The target is large ribosomal subunit protein uL18 from Campylobacter jejuni subsp. doylei.

Target sequence: MRANVLKRKLTLRIKRKKRIRAKISGCENFPRISVFKSNRTLYIQAIDDVKAVTLAAVDGRKLGVKANKEGAKKIAAEFAKTLKAKKIEQAVFDRNGYVYHGVIAVLAESLRENGIRL

Starting minibinder: SEEEEYARNLVRAMKFYDEYGNRYIKAKEEGDEEELAAMSKEALLRMVRRLIKLAEEWLEENPDDDSEDTRKIREYLRKMRKFERYLESQ

Predicted structure:
């Protein structure tokens, strides 16, 4: 292989890597909303699964909420405010194995009421 | 490497949404309206199309890669395309 051809091939390979890195994106504007419910509190996060990053999260302990319907409404309102500030207006809701009922359903419904398309 | 980690994460995301899609199809077939209330056809279709695009871009940029992750990306791409067609028919 001539030296000029090899150098050109290496340069093209480097340019492809830079383009891939510049295009490394995930689902930043369309995350997965994952919920966690303990006996005492709620935790909610928005995840970009492809970049493996948490885009936003609200810890119910820090809000002083309990794992009940009123706590779900409160954490959903705070979380929706955070998402909208990041220009995130829609998500896939992940019930994280919990039955879609009671507190979990109120959480999702409250997100919708606060302008997040689920 | 950073590229290898990206491929691994893409596989994990595609796997998750393949499993989520199976839940959606099952809920539709069984008329499980409570389960369906947790889901949105529109949201799933957007996510599936996004994953298809990312998988296609990975394969285009890595045509000679025969790693396990790339083989899984090809497999899940076929499943995502089938699921996309299912959602469009609903």
């Amino acid at each position: 292989m001539r030296a000029n051809v090899l150098k050109r091939k290496l340069t093209l390979r480097i340019k492809r890597k830079k383009r891939i890195r510049a295009k490394i994106s995930g689902c930043e504007n369309f995350p997965r909303i994952s919920v966690f419910k303990s006996n005492r509190t709620l935790y909610i996060q928005a995840i970009d699964d492809v970049k493996a990053v948490t885009l936003a999260a609200v810890d119910g302990r820090k809000l002083g909420v309990k794992a009940n319907k009123e706590g779900a409404k409160k954490i959903a309102a705070e979380f929706a405010k955070t998402l909208k500030a990041k220009k995130i207006e829609q998500a896939v809701f992940d019930r994280n194995g919990y039955v879609y009922h009671g507190v979990i359903a109120v959480l999702a419904e409250s997100l919708r009421e606060n302008g997040i398309r689920l | 490497s950073e590229e290898e980690e990206y491929a691994r994460n893409l596989v994990r995301a595609m796997k998750f949404y393949d499993e989520y899609g199976n839940r959606y199809i099952k809920a539709k077939e069984e008329g499980d309206e409570e389960e369906l209330a947790a889901m949105s056809k529109e949201a799933l279709l957007r996510m599936v199309r996004r994953l298809i695009k990312l998988a296609e871009e990975w394969l285009e940029e890595n045509p000679d890669d025969d790693s396990e992750d790339t083989r899984k990306i090809r497999e899940y791409l076929r499943k995502m395309r089938k699921f996309e067609r299912y959602l469009e028919s609903q």

Every structure and every effect on binding described here is computed rather than measured.

## Round 1: Y20N

What does Y20N do in the binder's first helix? Predicted affinity falls sharply. Binder Tyr20 rests against target Val92 and hydrogen-bonds to the backbone of Phe93, whereas the mutant has no reliable binding position. Asparagine is probably too short to do both jobs. The starting design remains the parent, the design each new mutation is made on and compared with.

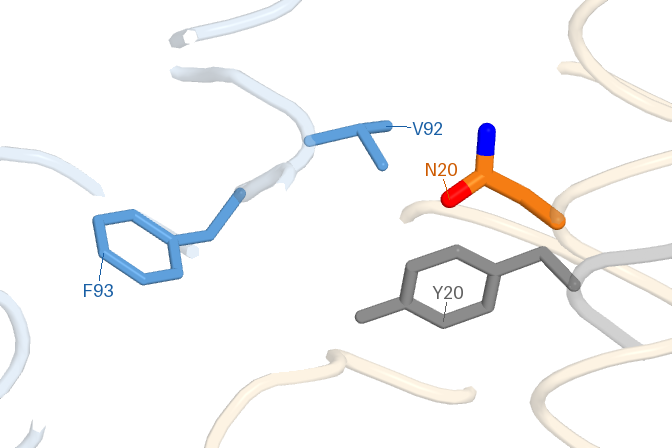
Y20N beside target Val92 and Phe93, with the old side chain gray, the new one orange and target residues blue. Dashes in these pictures mark polar contacts in a single prediction; the description keeps to bonds found in a majority of the models.

## Round 2: R23E

Does reversing a charge in helix 1 with R23E help? It gives a much poorer predicted binder. Binder Arg23 sits close to the equally positive target Arg95, so glutamate looks attractive on paper, yet the mutant cannot be placed with confidence. The contacts don't explain the loss.

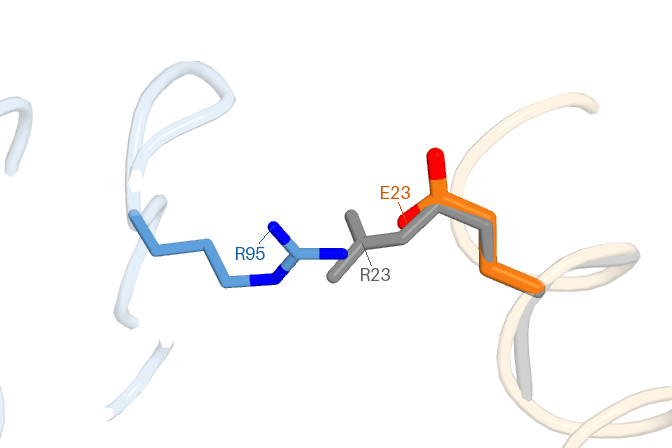
R23E laid onto the parent's pose, near target Arg95.

## Round 3: L51P

How does helix 3 respond to L51P? Predicted affinity falls steeply. Binder Leu51 only grazes target Val50, but with proline no convincing complex emerges. Proline lacks the backbone hydrogen-bond donor a helix needs, so the damage is probably to the binder's own shape.

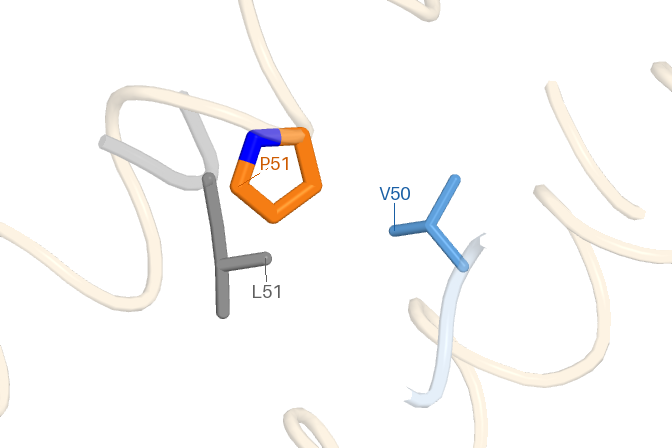
L51P next to target Val50.

## Round 4: E35D

What if E35D shortens an acid in helix 2? Predicted affinity is about the same, and the parent stays. Binder Glu35 and Asp35 both form a salt bridge with target Arg95, which suggests that either length can deliver the charge.

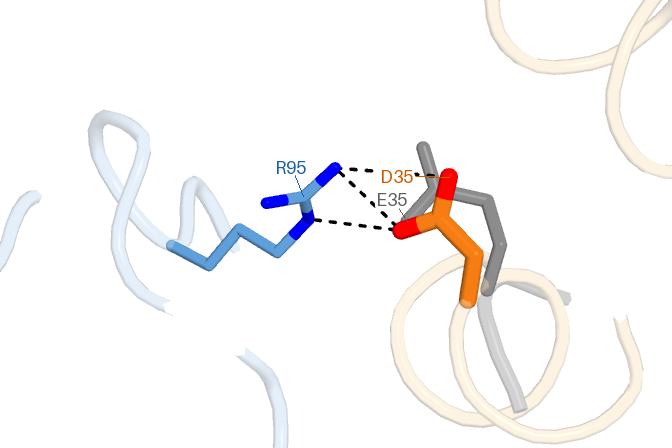
E35D beside target Arg95.

## Round 5: Y17W

Does helix 1 favor the larger ring of Y17W? The mutant is a far poorer predicted binder. Binder Tyr17 lies against target Val92, while tryptophan leaves the docking uncertain. The bulkier ring may not fit between the two proteins.

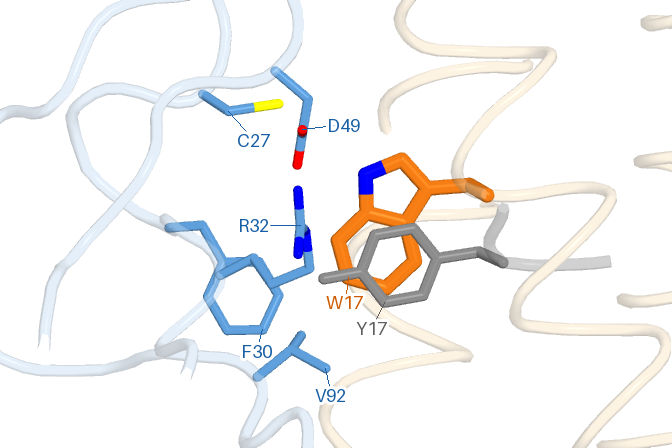
Y17W among target Cys27, Phe30, Arg32, Asp49 and Val92.

## Round 6: R50P

What comes of R50P in helix 3? Predicted affinity falls. Binder Arg50 hydrogen-bonds to target Ser25 and the backbone of Gly26, and the mutant finds no dependable placement. Proline cannot donate those bonds and may also distort the helix.

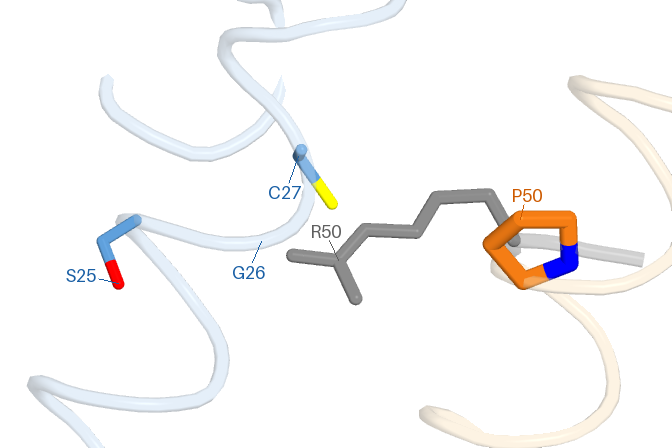
R50P near target Ser25, Gly26 and Cys27.

## Round 7: Y17M

What happens when Y17M swaps a ring for a flexible chain? Predicted affinity rises, and this design becomes the parent. Unlike the tyrosine against target Val92, binder Met17 holds no steady contact.

The gains appear elsewhere: binder Glu3 forms a salt bridge with target Arg16, and binder Leu44 meets target Val92. Binder Arg50 trades a backbone hydrogen bond with target Gly26 for one with Glu28, while binder Ala13 and Met47 lose touch with target Asp49 and Cys27, respectively. Given the tryptophan result, less bulk at position 17 may let the helices settle more comfortably.

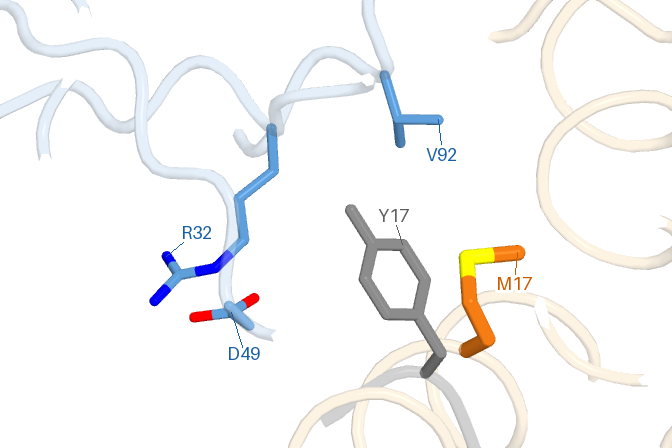
Y17M with target Arg32, Asp49 and Val92.

## Round 8: L54P

Can helix 3 accommodate L54P? This is a much poorer predicted binder. Binder Leu54 nestles against target Lys23, Cys27 and Val50, but the proline version has no trustworthy bound arrangement. It probably sacrifices both hydrophobic packing and helix geometry.

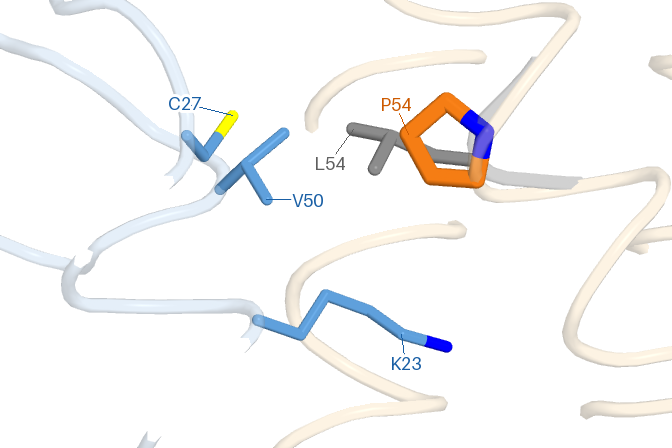
L54P laid onto the parent's pose, beside target Lys23, Cys27 and Val50.

## Round 9: R50E

How does the charge reversal R50E fare? Predicted affinity falls. Binder Glu50 still touches target Phe30, but lacks arginine's salt bridge to Asp48 and hydrogen bond to the Glu28 backbone. An acid likely suits this acidic neighborhood poorly. Other contacts shift too: binder Met47 regains target Cys27, for example, while binder Glu57 loses its salt bridge to target Lys23.

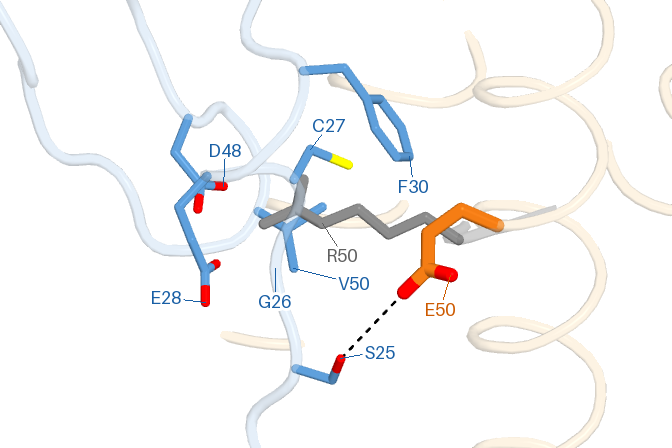
R50E among target Ser25, Gly26, Cys27, Glu28, Phe30, Asp48 and Val50.

## Round 10: E3W

What does E3W do near the start of helix 1? It brings a large fall in predicted affinity. Binder Glu3 lies along target Arg16 and Ile20 and pairs with the arginine's charge. With tryptophan the complex becomes uncertain, plausibly because a bulky, neutral ring is a poor match for this basic target helix.

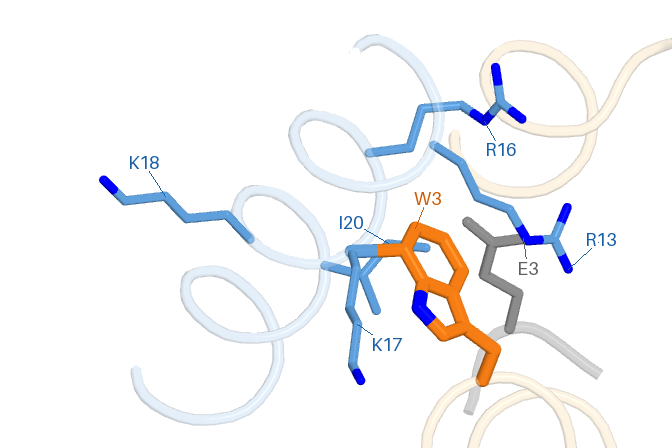
E3W near target Arg13, Arg16, Lys17, Lys18 and Ile20.

## Round 11: L44I

Does moving a side-chain branch with L44I matter in helix 3? The result is a better predicted binder and the new parent. Binder Leu44 sits against target Val92, whereas Ile44 only brushes it, and binder Ser40 gains a contact with target Leu118. Since direct contact at position 44 shrinks, the benefit may come from repositioning the nearby loop.

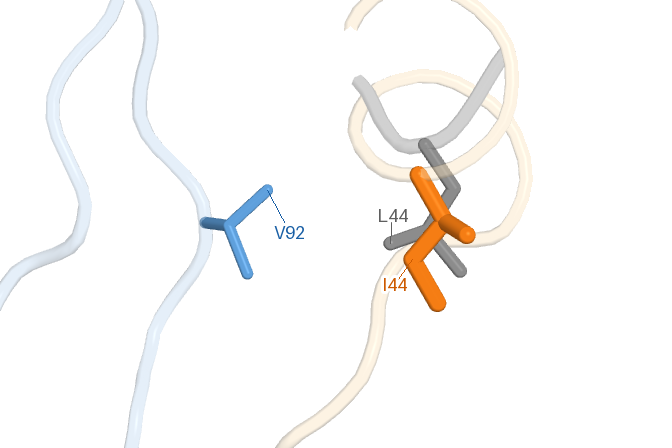
L44I beside target Val92.

## Round 12: E3D

Can a shorter acid serve, as in E3D? Predicted affinity falls. In this parent, binder Glu3 leans on target Arg16 and Ile20, while Asp3 scarcely reaches them or Lys17. Binder Arg46 picks up packing against target Gln90, evidently without compensating. The charge is unchanged, so reach seems to matter here.

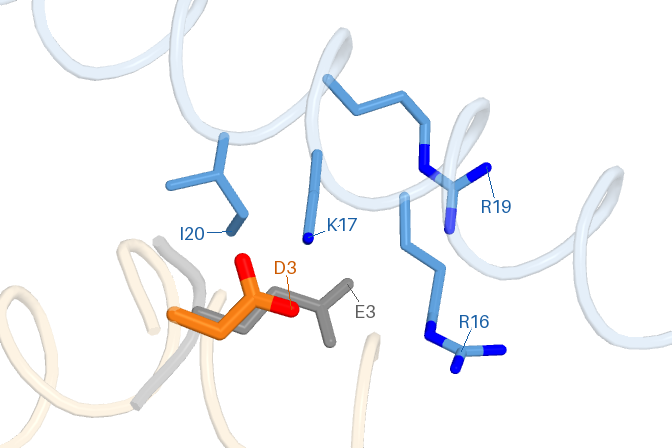
E3D with target Arg16, Lys17, Arg19 and Ile20.

## Round 13: E3W

Does E3W behave differently now that the parent carries L44I? Again it is a far poorer predicted binder. Binder Trp3 keeps glutamate's contact with target Ile20 but loses Arg16. Binder Tyr6 also parts from target Lys23, and binder Leu54 from target Cys27. Together with E3D, this suggests that position 3 needs both negative charge and length.

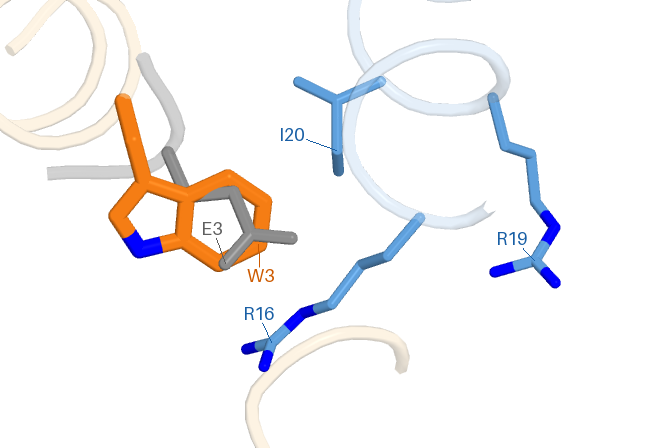
E3W beside target Arg16, Arg19 and Ile20.

## Round 14: R46L

What if R46L replaces a charge in helix 3 with a hydrophobic side chain? Predicted affinity rises, and the mutation joins the parent. Binder Arg46 touches target Phe30 and hydrogen-bonds to Gln90, but also sits near the positive Arg117. Leu46 keeps only the Phe30 contact, while binder Phe16 and Met17 both gain contact with target Val92. Less repulsion and closer nonpolar packing probably outweigh the lost hydrogen bond.

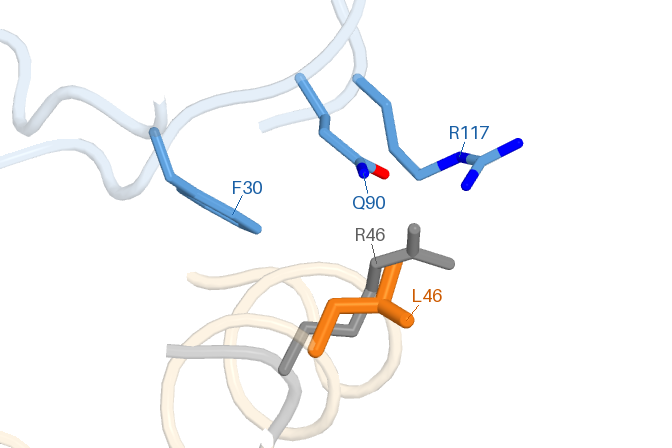
R46L with target Phe30, Gln90 and Arg117.

## Round 15: R23E

How does R23E fare on the updated parent? Predicted affinity once more falls sharply. Binder Arg23 still neighbors target Arg95, and glutamate again yields no credible docking. The reason remains unclear, but nearby like charges are evidently not enough to mark a residue for replacement.

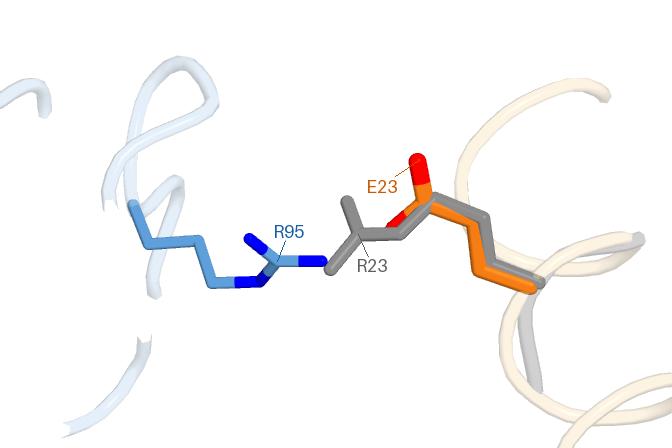
R23E laid onto the current parent's pose, near target Arg95.

## Round 16: N9W

Is there room in helix 1 for N9W? It makes a much poorer predicted binder. Binder Asn9 fits against Val50 in a target loop, while the mutant has no well-defined binding position. Tryptophan could suit valine chemically, but is probably too large for the gap.

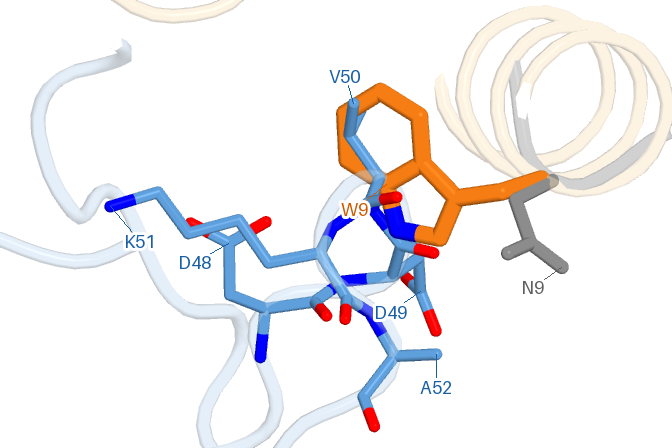
N9W laid onto the parent's pose, with target Asp48, Asp49, Val50, Lys51 and Ala52.

## Round 17: S40T

What does the extra methyl group of S40T do? Predicted affinity falls a long way. Binder Ser40, in the loop between helices 2 and 3, touches target Leu118, and the threonine version cannot be docked reliably. Branching so near the backbone may crowd that contact or reshape the loop.

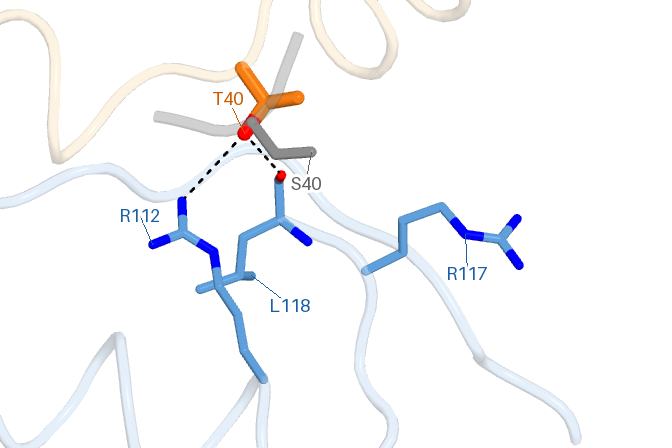
S40T near target Arg112, Arg117 and Leu118.

## Round 18: A38Q

Does the longer, polar side chain of A38Q make a difference in helix 2? Predicted affinity holds roughly steady, so the parent is kept. Binder Gln38 retains alanine's contact with target Tyr100 and adds packing and a hydrogen bond to Arg95, while binder Tyr6 reaches target Ile20. The cost of ordering glutamine and stripping away its water may cancel these gains.

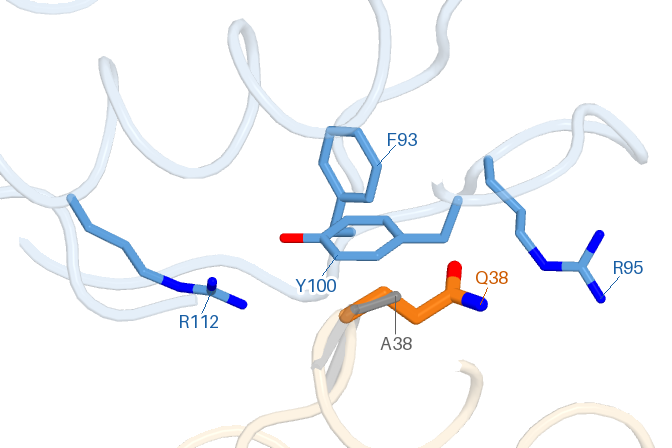
A38Q among target Phe93, Arg95, Tyr100 and Arg112.

## What this target wants

The best design carries Y17M, L44I and R46L. It is a far better predicted binder than the start, with a confidently modelled interface.

Final sequence: SEEEEYARNLVRAMKFMDEYGNRYIKAKEEGDEEELAAMSKEAILLMVRRLIKLAEEWLEENPDDDSEDTRKIREYLRKMRKFERYLESQ

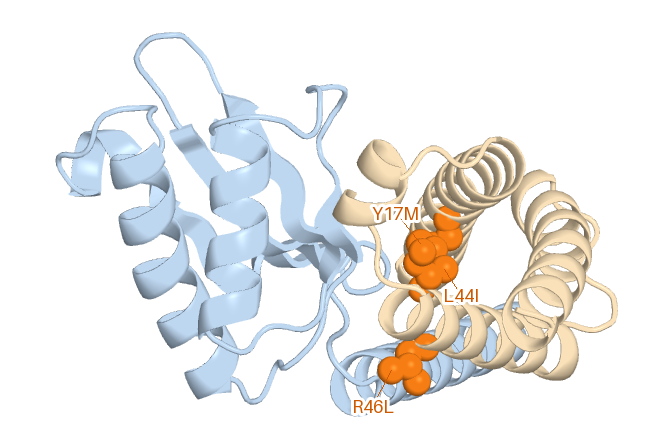
The final complex, with the target pale blue, the binder pale orange and the side chains changed by Y17M, L44I and R46L as orange spheres.

The predictions favor a hydrophobic center. Binder Phe16, Met17, Tyr20 and Met47 gather around target Val92, while binder Leu46 and Met47 cover target Phe30. On the binder, position 17 does better with flexible methionine than with either ring tried, 44 with isoleucine than leucine, and 46 with leucine than arginine. Tyrosine at 20 supplies both packing and a hydrogen bond to the target backbone.

Around that center, they favor long, charged side chains: binder Glu3 for target Arg16, and binder Arg50 for target Asp48 and the Glu28 backbone. Either acid at binder position 35 pairs with target Arg95, and position 38 accepts alanine or glutamine. Binder Arg23 is preferred to glutamate despite its positive neighbor.

The predictions argue against proline in the binder's third helix, tryptophan at positions 3, 9 and 17, and charge reversal at 23 or 50. They also disfavor shortening Glu3 to aspartate or Tyr20 to asparagine, and enlarging Ser40 even to threonine.